The surface this binder covers is mostly helical, with exposed hydrophobic and aromatic side chains set among charged ones and bordered by loops. It belongs to a bacterial Mor transcription activator domain-containing protein, and its partner is a 92-residue minibinder.

Target sequence: MKYINAKDILPNALVKELQNYIQGGYIYVPTNQLHQKRWGEISGYRQELQQRNQQIIEEFQKGSSVEKLSEKYFLSVYAIRKIIYKK

Starting binder: SESPDDLEFIFEVIEEFFDDENVSEEIRREFERGRRSGSEVFNQYALIIFLLLARMRREVARAGSRAEQRRINARLAPIILELILEAIRAAQ

The two are predicted to dock like this:
């Protein structure tokens, strides 16, 4: 692993936010191919959300309440209602 | 590199976060102004915000208890909110 000073590669706002959690320390940022795979992350997450939302709809149709779904999926009641009533 | 369809999805995910955190109408309006501006800097922030949101959602989904879910959200949601504010400032 190599050392890279966060201020040399990150926007200043991200550096300031990191300083709220750690100052003068080292953190490991796992290697990824961010520039090449950013858009692969979008399509991958899109599929995950579609599956999540389909499961929410099916559980609602089977009798789960919006409040139970909000707790189970850690989403606001408003977000759950949007998923159920918007396809 | 960003398709309009991908940007639309990114913003949908961010809006779900706004609903979850009950973000003020003022922040929503300012973020929408940034979105409509077409700013490259704003869109770069939106992608970073999206990636961190996706990470948070995956961590929450894997959590074994509601207490752990709340700890993950308490750690990451404020960071995401500050990035949203910075995106708004960068677009002005």
């Amino acid at each position: 692993m190599k050392y890279i000073n966060a201020k040399d590669i990150l926007p200043n706002a991200l550096v300031k936010e990191l300083q709220n959690y750690i100052q003068g320390g080292y953190i490991y940022v796992p290697t990824n191919q961010l520039h090449q795979k950013r858009w692969g992350e979008i399509s991958g997450y899109r599929q995950e959300l579609q599956q999540r939302n389909q499961q929410i709809i099916e559980e609602f149709q089977k009798g789960s309440s919006v409040e139970k779904l909000s707790e189970k999926y850690f989403l606001s009641v408003y977000a759950i209602r949007k998923i159920i009533y918007k396809k | 590199s960003e398709s309009p369809d991908d940007l639309e999805f990114i913003f949908e995910v961010i809006e779900e976060f706004f609903d979850d955190e009950n973000v003020s109408e003022e922040i929503r309006r300012e973020f929408e102004r940034g979105r409509r501006s077409g700013s490259e800097v704003f869109n770069q922030y939106a992608l970073i915000i999206f990636l961190l949101l996706a990470r948070m959602r995956r961590e929450v989904a894997r959590a074994g208890s509601r207490a752990e879910q709340r700890r993950i959200n308490a750690r990451l949601a404020p960071i995401i909110l500050e990035l949203i504010l910075e995106a708004i400032r960068a677009a002005q």

All structures and changes in binding described here are computed predictions, with no measurement to confirm them. Each design is made from and compared with the baseline, the best binder so far, which at first is the starting sequence. Edits always refer to the binder.

What does S1M+L47V do? Predicted binding stays about the same, so the baseline stands. In helix 3, the shorter valine rests against the target's Arg38 just as leucine does. The binder's first residue only exchanges a glancing contact with target Trp39 for one with His35.

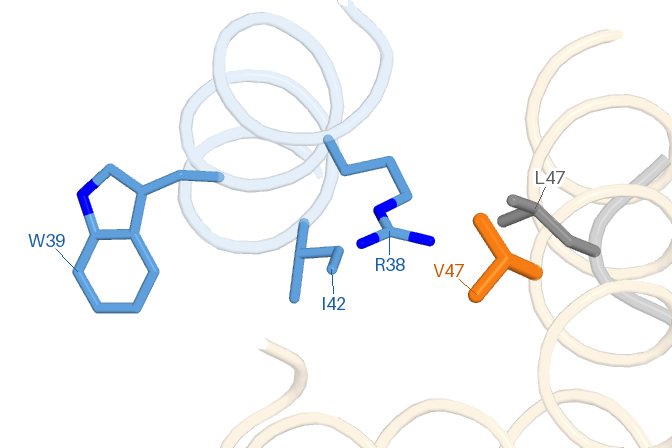
The L47V edit, with the old side chain in gray, the new one in orange, and target Arg38, Trp39 and Ile42 in blue. Throughout, dashed lines are the polar contacts of just the one model drawn; the text goes by what most predictions agree on, which may be fewer bonds.

Does E86D make a difference? The modelled interaction hardly changes, and the edit is dropped. This helix 4 acid lies at the edge of the interface, brushing target Ala13 as glutamate and target Pro11 and Asn12 as aspartate.

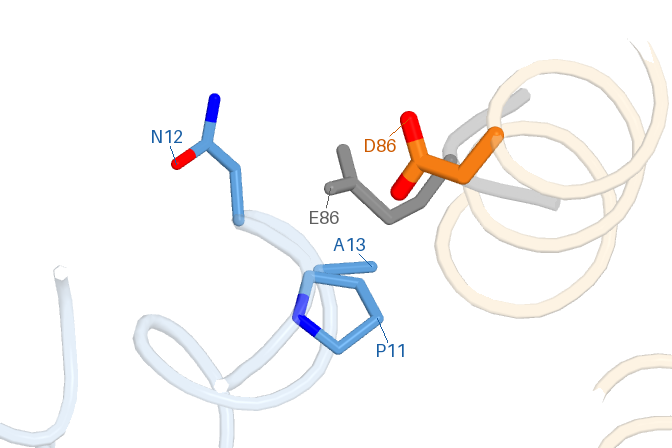
E86D beside target Pro11, Asn12 and Ala13.

What about lengthening an acid with D5E? It is predicted to bind about as well and is not kept. Binder Asp5, in helix 1, grazes target Arg46. Glutamate there gains a backbone hydrogen bond with that arginine, to no evident benefit.

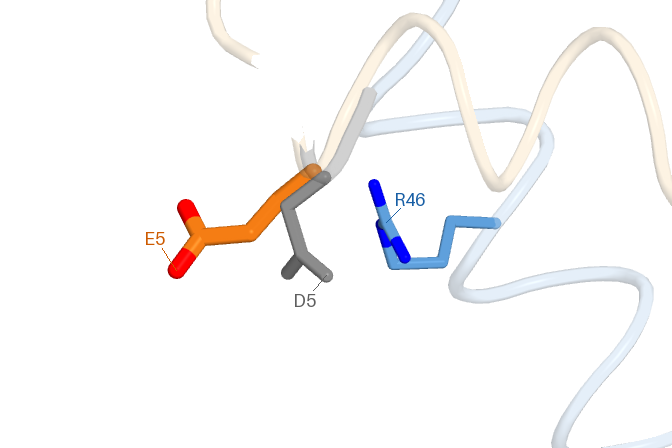
D5E with target Arg46.

How does L81M fare? There is no clear predicted change, so the baseline stays. Neither leucine nor methionine at this helix 4 position keeps in contact with the target.

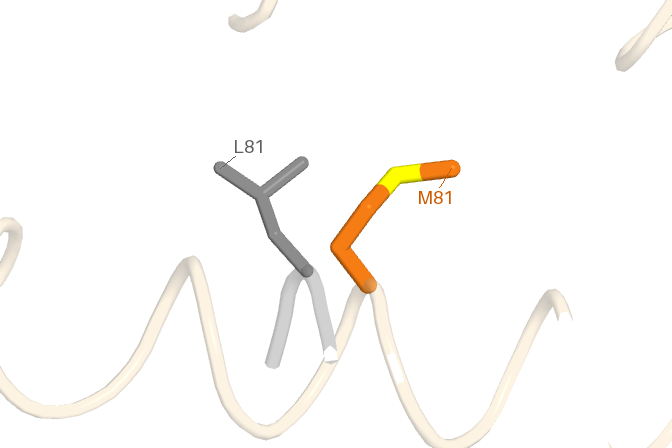
L81M, with no target residue near enough to draw.

Does one extra carbon matter in V60I? This design is predicted to bind better and becomes the baseline. Both side chains lie against target Phe74 from helix 3, and the larger isoleucine plausibly covers the ring more fully. Nearby, binder Arg57 gains a hydrogen bond to the backbone of target Tyr73 and a contact with target Leu75, which may also contribute.

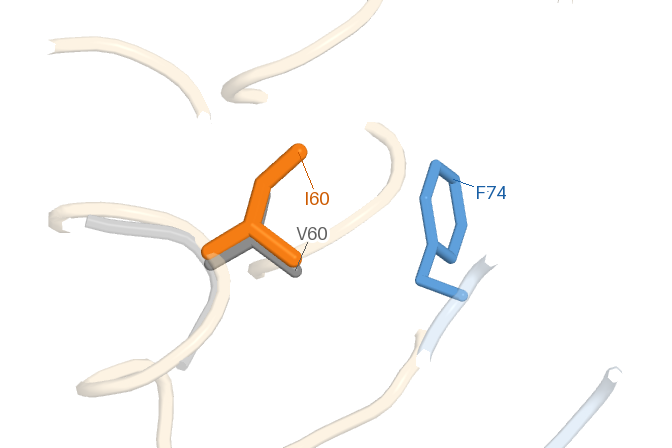
V60I next to target Phe74.

What happens with D19E+L76V? The modelled interaction gets weaker, and both edits are discarded. In helix 1, binder Asp19 touches target Tyr78 and forms a salt bridge with target Lys82. Glutamate keeps the former but loses the bridge, despite its identical charge. In helix 4, valine gives up leucine's faint contact with target Glu17. The bridge seems the likelier cause, though neither edit is tested alone.

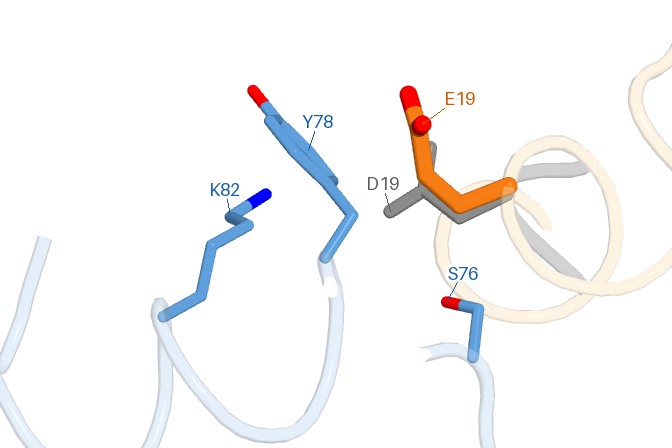
D19E among target Ser76, Tyr78 and Lys82.

How does E2L+L53Y compare? It brings a predicted gain, and both edits join the baseline. Neither original residue holds a contact with the target. Now Leu2, in the binder's opening loop, brushes target Ile42, while Tyr53 in helix 3 grazes target Tyr45 and Leu75. Binder Arg75 also gains a salt bridge with target Glu17. Extra hydrophobic cover may help, but the credit cannot be divided between the edits.

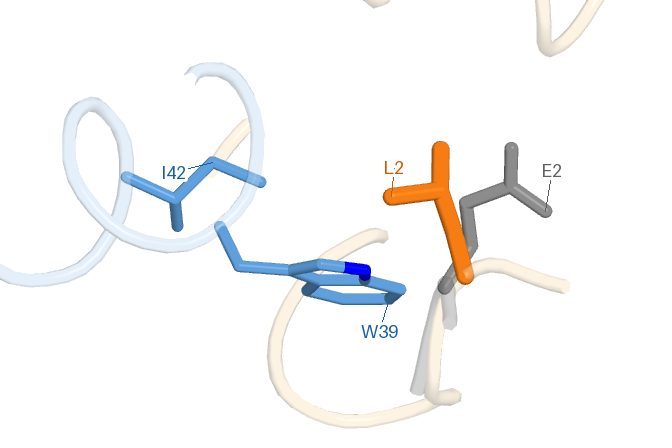
E2L with target Trp39 and Ile42.

What comes of F9T+R75N? Predicted binding is roughly unchanged, and the pair is set aside. Binder Phe9, in helix 1, nestles among target Ile42, Tyr45, Arg46 and Leu49. Threonine retains Ile42 and Arg46 and adds a hydrogen bond to the latter. Asparagine in helix 4 loses the bridge to target Glu17, and binder Asp6 loses its bridge to Arg46. The new hydrogen bond may compensate, but the contacts do not fully explain this tolerance.

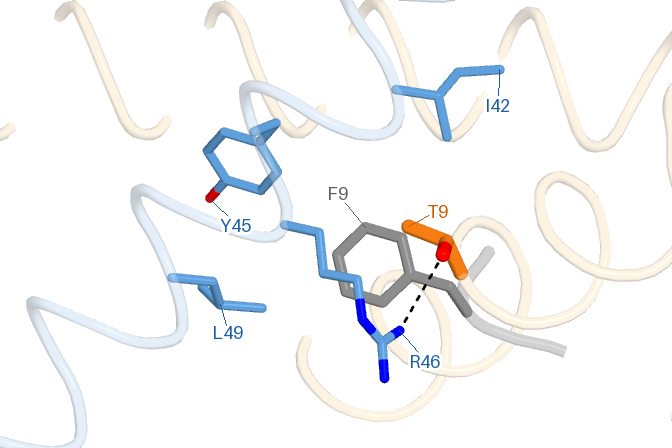
F9T among target Ile42, Tyr45, Arg46 and Leu49.

What is the effect of D6P? It gives a large predicted loss and is rejected. Binder Asp6 sits against target Ile42 and pairs with target Arg46, whereas the proline variant cannot be placed reliably on the target. Proline removes the charge and lacks a backbone amide hydrogen, so it may both break the salt bridge and disturb the start of helix 1.

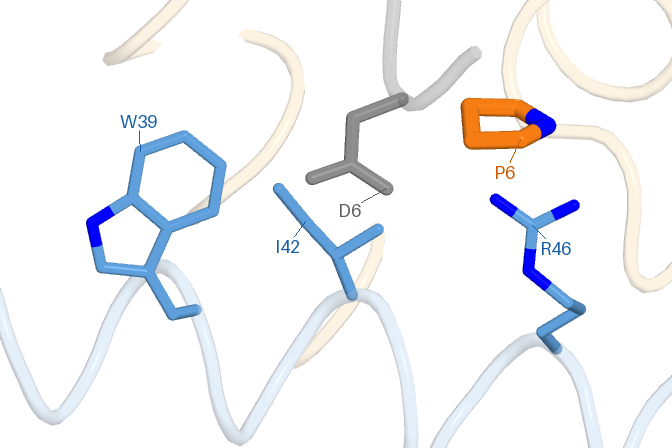
D6P laid onto the baseline's pose, with target Trp39, Ile42 and Arg46.

Does adding a charge with A67R change anything? The modelled interaction is about as strong as before, so alanine stays. This helix 4 position has no lasting contact with the target, even with arginine's long reach.

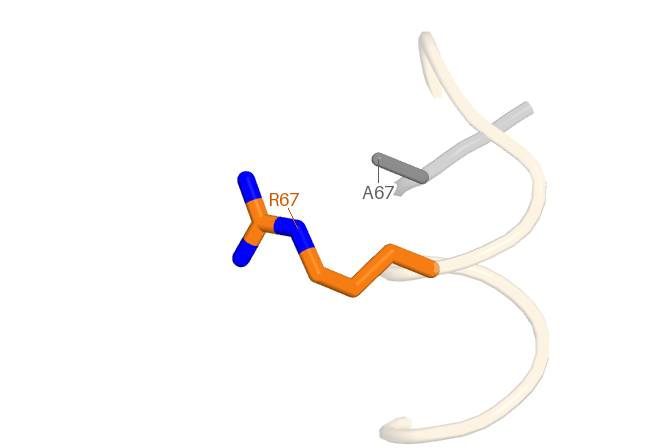
A67R, with no target residue within drawing range.

Where does E15D+R57V lead? The design is predicted to bind far worse and is discarded. From helix 3, binder Arg57 lies along target Tyr45 and Leu75 and hydrogen bonds to the backbone of target Tyr73 and Phe74. Valine's side chain cannot make those bonds and touches only target Leu49. In helix 1, either acid at position 15 just skims target Lys82, which points suspicion at R57V.

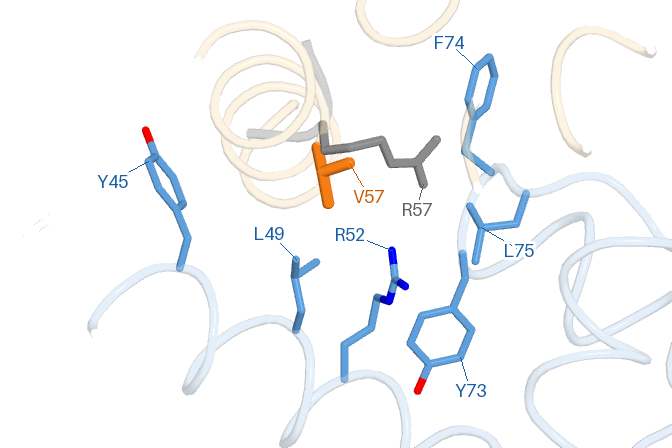
R57V with target Tyr45, Leu49, Arg52, Tyr73, Phe74 and Leu75.

What does E15D do alone? Predicted binding holds level, and the baseline is retained. The faint contact with target Lys82 disappears at no apparent cost. This implicates the removal of binder Arg57 in the previous design's large loss.

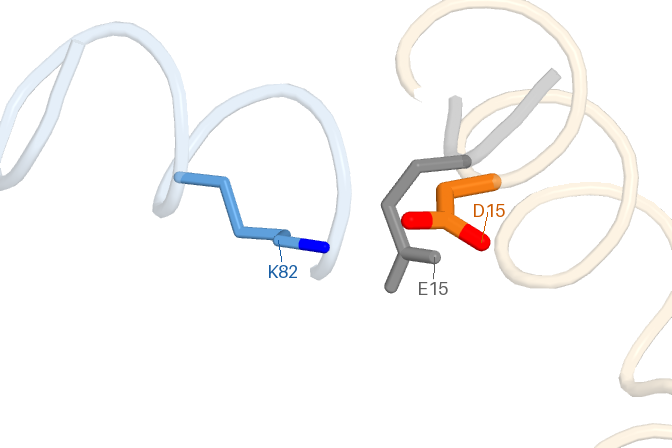
E15D near target Lys82.

And trimming a side chain with I48V? The result is neither a predicted gain nor a loss, so the edit is left behind. Binder Ile48 in helix 3 reaches target Leu14 and valine does not, suggesting that this contact contributes little.

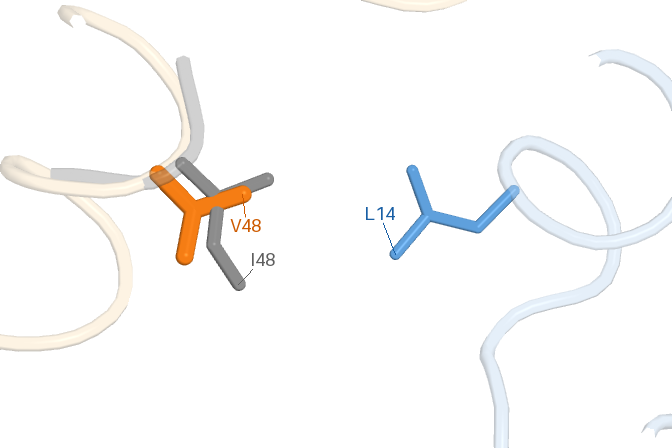
I48V beside target Leu14.

How does L2Y+E12I turn out? The modelled interaction gets much weaker, and neither edit is kept. The loop tyrosine grazes target Arg38 instead of Ile42. In helix 1, isoleucine meets target Leu49 where glutamate has no stable partner. Meanwhile binder Asp6 loses target Ile42 and Arg46, and binder Val13 loses target Tyr45. Helix 1 may have shifted, at a cost its new contacts cannot repay, and either edit could be responsible.

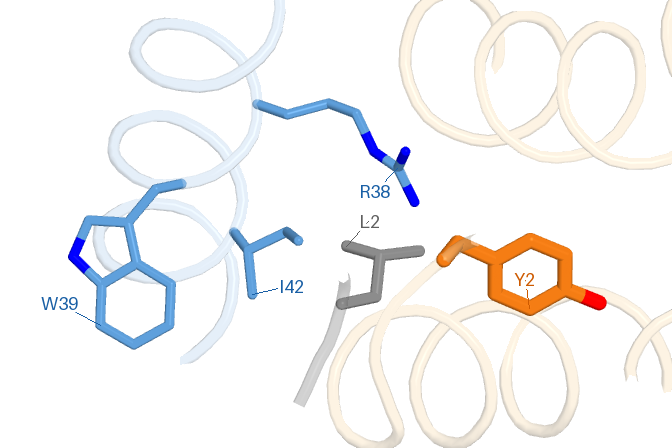
L2Y with target Arg38, Trp39 and Ile42.

Does I48L+Q69R move the prediction? It is expected to bind much like the baseline, which stays. In helix 4, arginine preserves glutamine's contact with target Phe74, and binder Arg66 gains a salt bridge to target Glu71. Leucine at position 48 loses touch with target Leu14. These changes may cancel, or each may be minor.

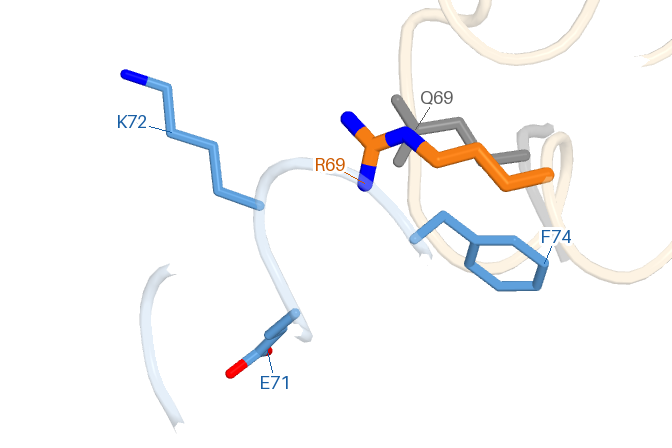
Q69R alongside target Glu71, Lys72 and Phe74.

What follows from Q44D+R57L? A large predicted loss rules out this pair of helix 3 edits. Aspartate gives up only a light touch on target Arg38. Leucine merely grazes target Leu49 and Arg52, forfeiting arginine's backbone hydrogen bonds and its contacts with target Tyr45 and Leu75. Although the edits are not separated, the result echoes R57V and suggests that a shorter hydrophobic residue cannot replace this arginine.

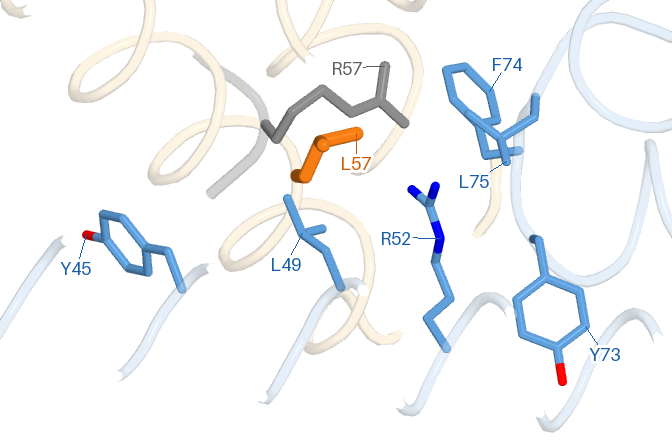
R57L with target Tyr45, Leu49, Arg52, Tyr73, Phe74 and Leu75.

What if an acid turns hydrophobic, as in E16I? The design is predicted to bind worse, so glutamate remains. Binder Glu16, in helix 1, forms a salt bridge with target Arg52 and leans on target Leu75. Isoleucine trades both for contact with target Leu49, probably too little to replace the charge pairing.

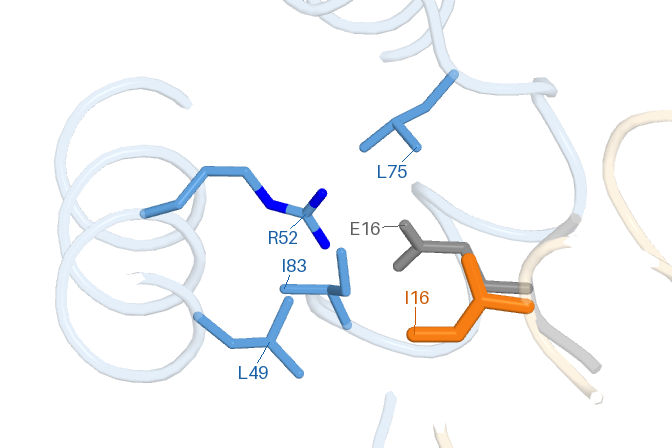
E16I among target Leu49, Arg52, Leu75 and Ile83.

What if an acid becomes an amide, as in D20N? The modelled interaction gets stronger, making this the baseline. In helix 1, binder Asp20 touches target Leu75 and hydrogen bonds to the backbone of target Ser76. Asparagine keeps both and adds a bond to the serine side chain. Its ability to donate as well as accept hydrogen bonds may suit this loop. Aspartate also makes that side-chain bond in the starting binder, however, so the bond may not be the whole explanation.

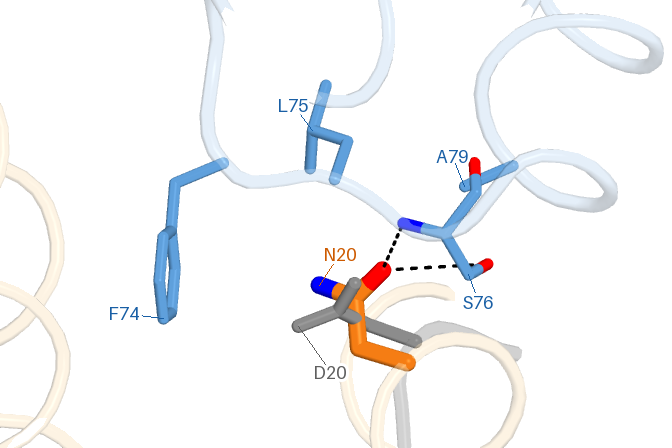
D20N with target Phe74, Leu75, Ser76 and Ala79.

The best design overall carries E2L+D20N+L53Y+V60I. It is predicted to bind far better than the start, with a confidently modelled interface.

Final binder: SLSPDDLEFIFEVIEEFFDNENVSEEIRREFERGRRSGSEVFNQYALIIFLLYARMRREIARAGSRAEQRRINARLAPIILELILEAIRAAQ

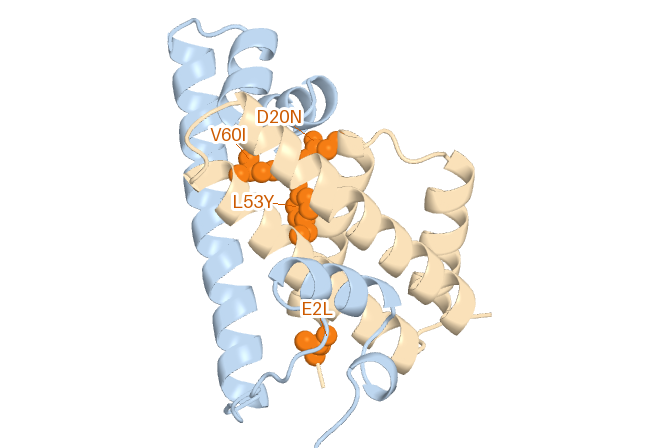
The whole final complex, with the target in pale blue, the binder in pale orange and side chains that differ from the start as orange spheres.

The predictions favor a binder that closely engages the target from Tyr73 to Ser76. That means arginine at binder position 57 to bond with the backbone, even though target Arg52 carries the same charge nearby, along with isoleucine at 60 against Phe74 and asparagine at 20 beside Ser76. They also favor acids facing the target's basic residues: binder Asp6 for Arg46, Glu16 for Arg52 and probably the short Asp19 for Lys82.

Hydrophobic binder residues, including Val13 and Phe50, cover target Ile42 and Tyr45, and Leu2 and Tyr53 are favored as a pair at the edge of that patch. Binder Phe9 appears replaceable by threonine, and the edits tried at peripheral positions such as 48, 67, 81 and 86 change little. The changes to avoid, by these predictions, are proline at 6, the L2Y+E12I combination, and exchanging the polar contacts at 16 or 57 for purely hydrophobic ones.